Designing a nanobody against an ArsR family regulator

Our target is an ArsR family transcriptional regulator from Zetaproteobacteria, or possibly one domain of it.

Target sequence: MELLHLFKGLADPVRLRITHLLSQRDELCVCHLTDALSLPQSTVSRHLNTLRSSGLVQAERRGKWVYYCMAHANAHVDVLSALIRQSAIADEELQQDLENLNESIC

Starting nanobody: QVQLVESGGGLVQPGGRLRLSCAASGFTFSIYDMQWYRQSPGTERELVAAIMPNDGDTDYGDSVKGRFTISRDNAKTTVYLEMNSLKPEDTATYYCSAYNPGGTYWGRGTQVTVSS

Computed backbone of the complex, before any changes:
Amino acid sequence: MELLHLFKGLADPVRLRITHLLSQRDELCVCHLTDALSLPQSTVSRHLNTLRSSGLVQAERRGKWVYYCMAHANAHVDVLSALIRQSAIADEELQQDLENLNESIC
Amino acid sequence: QVQLVESGGGLVQPGGRLRLSCAASGFTFSIYDMQWYRQSPGTERELVAAIMPNDGDTDYGDSVKGRFTISRDNAKTTVYLEMNSLKPEDTATYYCSAYNPGGTYWGRGTQVTVSS
């Protein structure tokens, strides 16, 4: 039940915010995600693990830093990414997250 | 147009030292994570060192820890790799990389050869 796992992965406020930021960029380091969302790294990392297990995102470790991207090889993920980006246009919190990401420095 | 130009590679004897430079242009250097990678023929590219733009957090590959030092000069838009106690296993093409949420850039590389 692949599609169900994707929807379950998105059914959380924090995971939706993370997935939105990842849908807007090729890849993001965890430090930029934590900075943009203003959440503890342990919280963001836990949700990223759930997103990876759901098939929504992929991870690559580079030294002590971990980089994430949307799992683009799955066509369902591309459709969900587009849906999330469209719904985010009028969402104040999601737009604020994106503005914070644009200014993030690690 | 973004450019990353590595220099300072060459032939050196075991135990020797080299200093690599990566001159950057065409982007806002001060907000990019800067990294050095290396690759030998037939292997995957491996992280050598990384330095964050917010001044101070660094990391090193296990095989170079204690021997190599990464640093950056935002005024000169340049990142450096000081390489000490070089070993034949350090022989590789060394690549400079720049990362920011907006994208990743790569240099063309500079050859380092450690041989007696």

The site on the target combines helix residues C31, H32 and L101, strand residues R62, W65 and Y67, and loop residues R25, E27 to C29, G63, K64, I105 and C106. Numbering runs sequentially along each chain, and every mutation is in the nanobody. All structures here are modelled, so each effect on binding is a prediction, not a measurement.

We begin in CDR3, where Y99 hydrogen-bonds to the target backbone at E27 and C29 and rests against target E27 and Y67, while binder G102 grazes target R25. Would Y99->F/G102->E be a gain or a loss for binding?

Result: A predicted loss. No reliable pose emerges. Phenylalanine lacks tyrosine's hydrogen-bonding hydroxyl, but we cannot separate the two mutations.

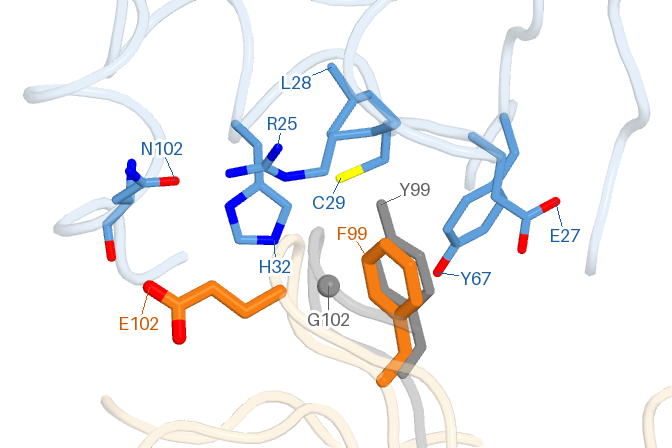
Y99->F/G102->E, with old side chains gray, new ones orange, and target residues including R25, E27, C29 and Y67 blue. These views use one predicted model apiece and draw its polar contacts as dashes; the description keeps to bonds found in a majority of the models.

Does G102->F alone, beside target R25, cost us anything?

Result: Yes, predicted binding falls sharply. The nanobody has no convincing placement; perhaps a large ring cannot fit here.

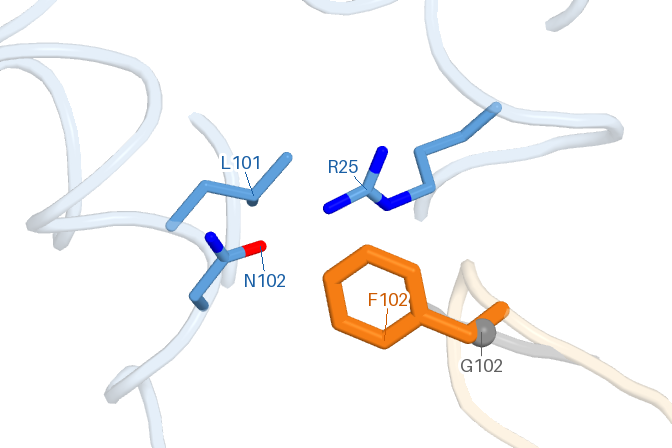
G102->F laid onto the earlier pose, near target R25, L101 and N102.

In CDR2, N54 touches target I105 and shares a backbone hydrogen bond with target C106. Binder D59 bonds to the target's K64 backbone and lies against its W65. Does N54->L/D59->Y bind more tightly than the baseline, our best design so far?

Result: No; predicted binding is far weaker. Without a trustworthy pose, we can only suspect that tyrosine fits poorly in the small aspartate's place.

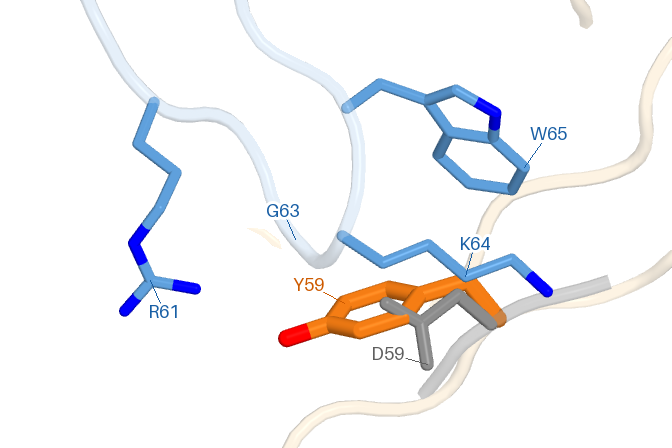
D59->Y laid onto the earlier pose, near target G63, K64 and W65.

D33 in CDR1 brushes target H32 and Y67, and M52 in CDR2 leans on target W65 and C106. Would D33->N/M52->R be a gain or a loss?

Result: A predicted gain, and this design becomes the baseline. R52 keeps methionine's partners, while N33 lightly touches target H32 and C106. Arginine often pairs well with tryptophan, though removing the aspartate's charge could also help.

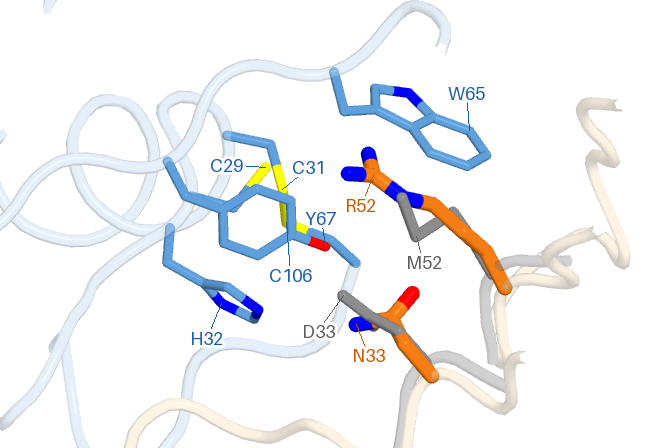
D33->N/M52->R with target H32, W65, Y67 and C106.

Binder N54 now rests on target C106 alone. Does N54->M bind more tightly than the baseline?

Result: No, predicted binding is essentially unchanged, so N54 stays. Methionine also reaches target I105, but binder Y99 and T104 each lose a contact with target E27, possibly offsetting that.

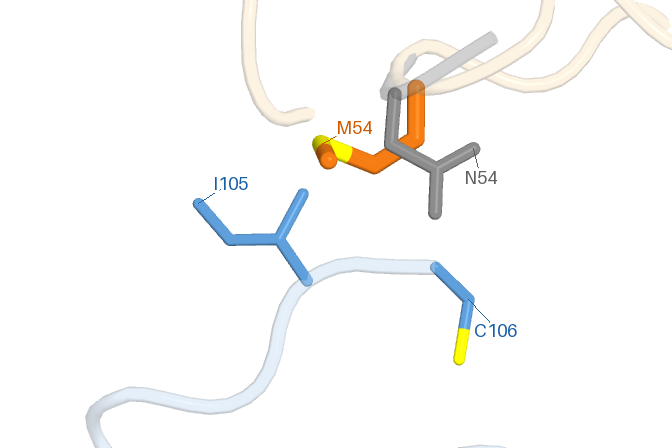
N54->M with target I105 and C106.

Binder Y99 has its two bonds to the target backbone and touches target E27, H32 and Y67; binder T104 hydrogen-bonds to that same E27. Does Y99->V/T104->E cost us anything?

Result: No cost; predicted binding holds, and the baseline stays. Neither new residue keeps a steady contact. Fresh ones may compensate: binder I31 with target E103, binder N54 with target I105, and a hydrogen bond from binder D57 to target W65.

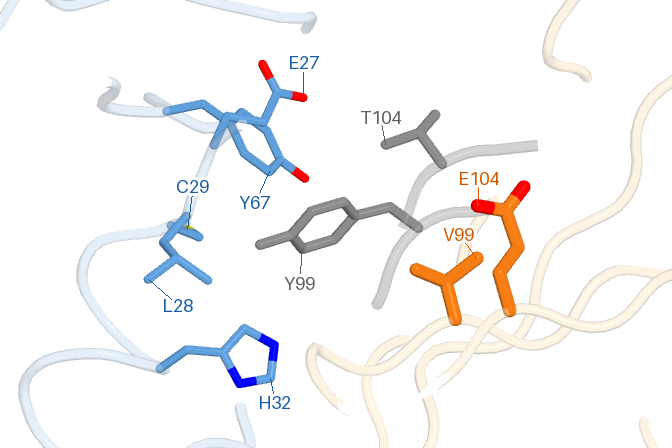
Y99->V/T104->E with target E27, C29, H32 and Y67.

Take the same tyrosine together with binder R52, which lies on target W65 and C106. Would R52->K/Y99->T be a gain or a loss?

Result: A large predicted loss, with no dependable pose. Lysine keeps the charge but lacks arginine's flat guanidinium group, which may matter beside tryptophan. The threonine could also contribute.

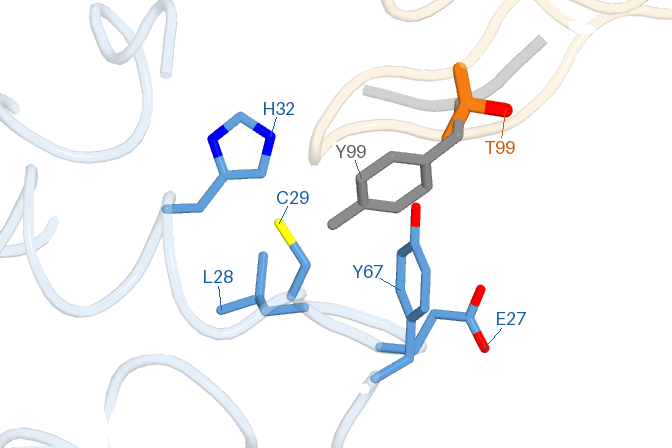
Y99->T with target E27, C29, H32 and Y67.

P101 in CDR3 nestles against target L28, H32 and L101. Does R52->T/P101->L, which also replaces the arginine beside target W65, cost us anything?

Result: Yes, much of the predicted binding is lost. The pose is uncertain. Threonine may be too short, or leucine may fit worse than proline's compact ring.

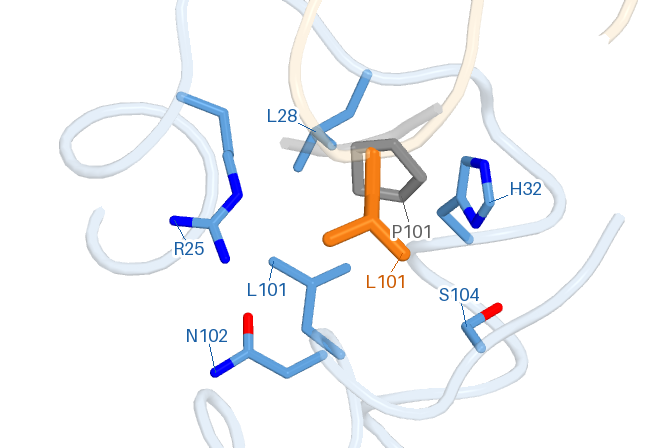
P101->L with target L28, H32 and L101.

Binder D59 and Y99 both hydrogen-bond to the target backbone. Does D59->G/Y99->D bind more tightly than the baseline?

Result: No; it is expected to bind far more weakly. No clear pose forms. Glycine may give up the hold on target K64, and the new aspartate may repel target E27.

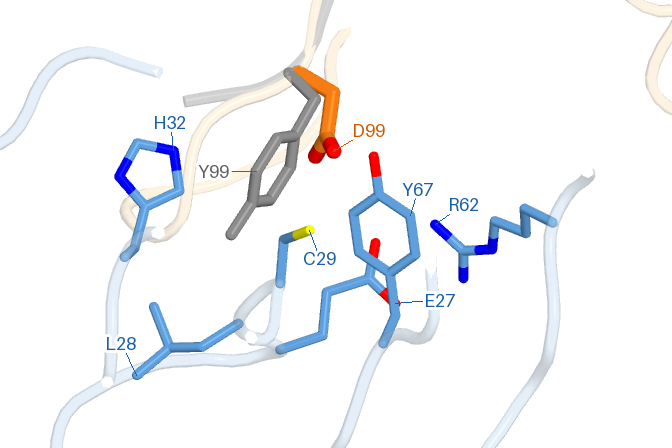
Y99->D laid onto the earlier pose, near target E27, C29 and Y67.

Binder N54 still lies against target C106, and binder G102 just reaches target R25. Would N54->Y/G102->D be a gain or a loss?

Result: A predicted loss. D102 forms a salt bridge with target R25, while Y54 rests on target I105 instead of C106. Leaving the cysteine may outweigh the new charge pair.

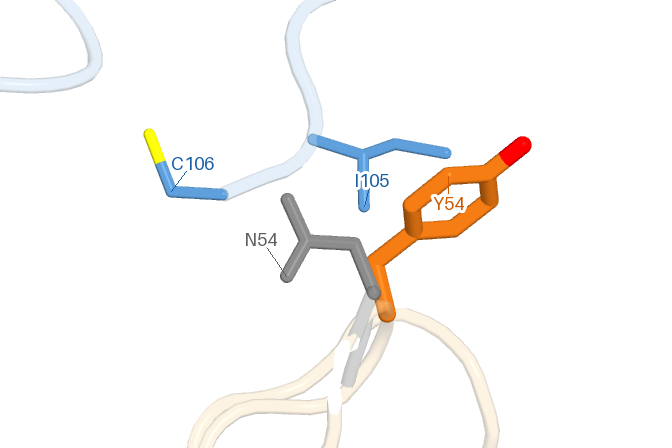
N54->Y with target I105 and C106.

I31 in CDR1 contacts target I105, and P53 in CDR2 contacts target C106. Does I31->T/P53->S cost us anything?

Result: No, it gains predicted binding, and we carry both forward. T31 has no steady contact, and S53 only skims target I105 and C106, so their contacts do not explain it. Removing proline might let the loop settle better.

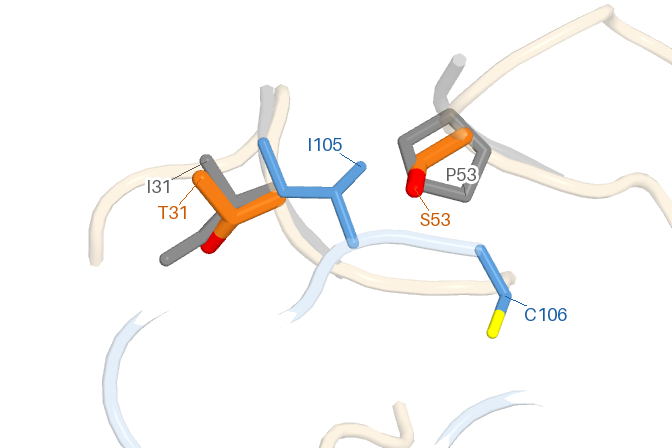
I31->T/P53->S with target I105 and C106.

Binder N54 now touches target I105 and C106, while binder D59 lies along target G63 to W65, bonded to the K64 backbone. Does N54->I/D59->E bind more tightly than the baseline?

Result: No; computed binding is much weaker. Both residues keep their neighbours, but E59 lacks the hydrogen bond, and bonds from binder T58 to target K64 and binder Y99 to target E27 disappear. Glutamate may be one carbon too long, despite new bonds from binder Q35 and Y37 to target R62.

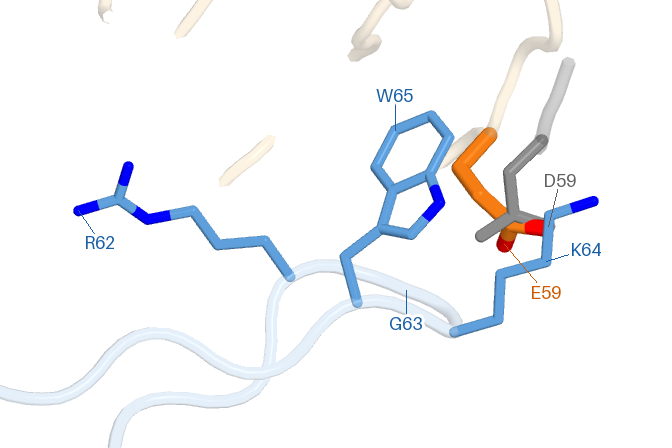
D59->E with target R62, G63, K64 and W65.

Binder S53 skims target I105 and C106. Binder P101 sits against target L28, H32 and L101, its backbone now bonded to target R25. Would S53->N/P101->V be a gain or a loss?

Result: A large predicted loss. N53 keeps serine's faint contacts, but V101 no longer meets target L28, and binder Y99 loses its bond to target E27. Proline's rigidity may help position CDR3.

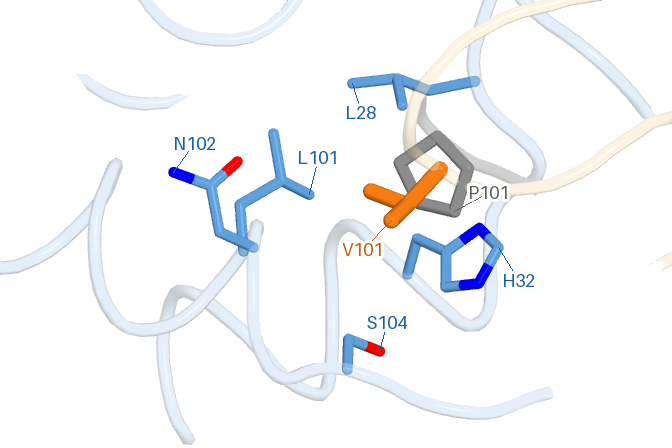
P101->V with target L28, H32 and L101.

Does N54->K alone, against target I105 and C106, cost us anything?

Result: No, predicted binding improves, giving a new baseline. K54 keeps both partners and restores the backbone hydrogen bond to target C106, though binder D59 leaves target G63. Lysine may also suit the negative charge where the modelled target chain ends.

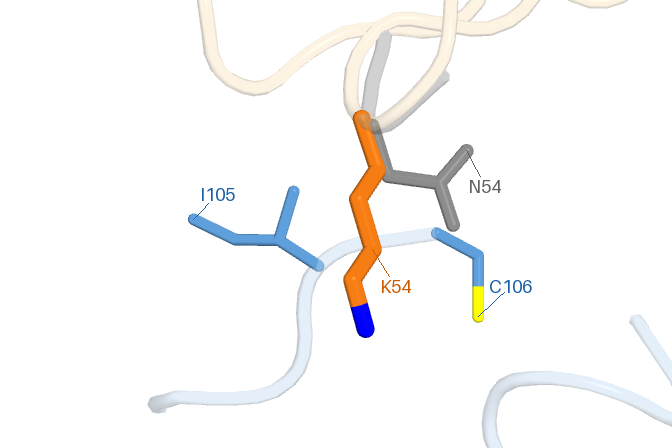
N54->K with target I105 and C106.

Binder D59 still bonds to the target's K64 backbone and touches its W65. Does D59->P bind more tightly than the baseline?

Result: No; predicted binding is far weaker, with no reliable placement. Proline cannot reproduce aspartate's hydrogen bonding and may distort the binder's backbone.

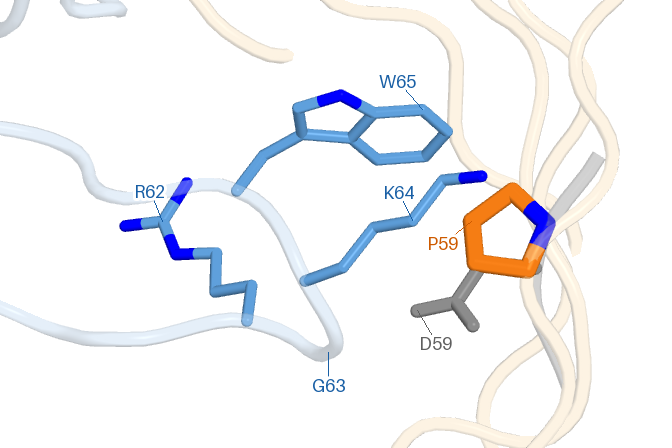
D59->P laid onto the earlier pose, near target K64 and W65.

D57 in CDR2 forms a salt bridge with target K64 and leans on target W65, while binder S53 brushes target I105 and C106. Would S53->D/D57->L be a gain or a loss?

Result: A large predicted loss, and the pose is uncertain. Removing the salt bridge is a plausible cause, though the added charge at position 53 could also hurt.

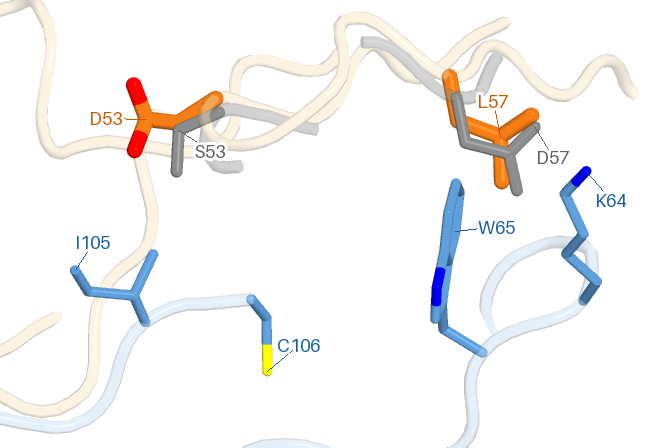
S53->D/D57->L with target K64, W65, I105 and C106.

Return to binder P101, against target L28, H32 and L101. Does P101->F cost us anything?

Result: Yes, predicted binding drops steeply. Phenylalanine keeps the backbone bond to target R25 but trades target L28 for N102. New contacts elsewhere with target H32 and R62 do not rescue it, suggesting that proline's close fit matters more.

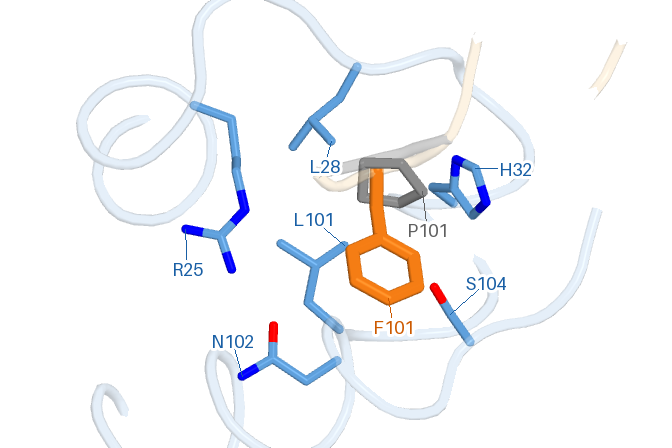
P101->F with target R25, L28, H32, L101 and N102.

Binder S53 lightly touches target I105 and C106, and binder G102 now has no steady partner. Does S53->A/G102->E bind more tightly than the baseline?

Result: Yes, it is predicted to bind more tightly, and we keep both mutations. A53 retains the light contacts, and E102 just grazes target R25. Opposite charges may help, but such faint contacts explain little.

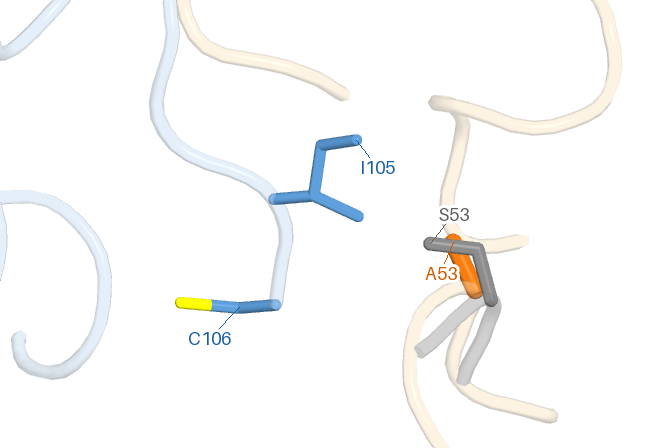
S53->A with target I105 and C106.

The best design overall carries I31->T/D33->N/M52->R/P53->A/N54->K/G102->E. Its interface is confidently modelled, and it is predicted to bind far better than the start.

Final nanobody: QVQLVESGGGLVQPGGRLRLSCAASGFTFSTYNMQWYRQSPGTERELVAAIRAKDGDTDYGDSVKGRFTISRDNAKTTVYLEMNSLKPEDTATYYCSAYNPEGTYWGRGTQVTVSS

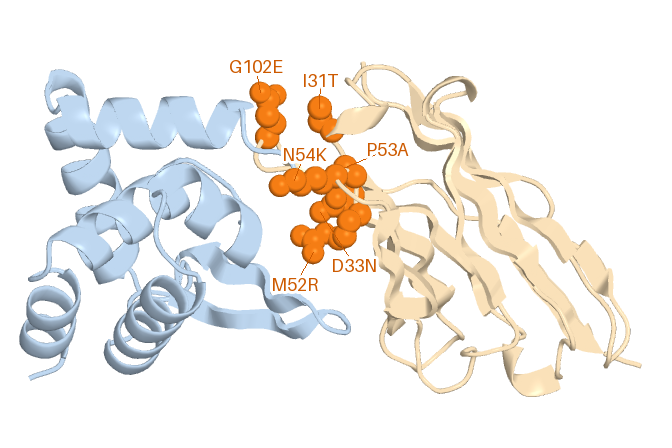
The final complex, with the target pale blue, the binder pale orange, and side chains that differ from the start as orange spheres.

So what does this target want? In CDR2, the predictions favor arginine at 52 against target W65 and C106, lysine at 54 beside target I105 and C106, and aspartates at 57 and 59 holding the charge and backbone of target K64. In CDR3, they favor compact proline at 101 against target L28, H32 and L101. Binder Y99 makes broad contact around target E27 to C29, though valine is tolerated there alongside T104->E.

Threonine at 31, asparagine at 33, alanine at 53 and glutamate at 102 are also favored, but like the arginine, each is tested only in a pair. The predictions argue against phenylalanine at 101 or 102, and every design that replaces binder D57, D59 or P101 fares far worse.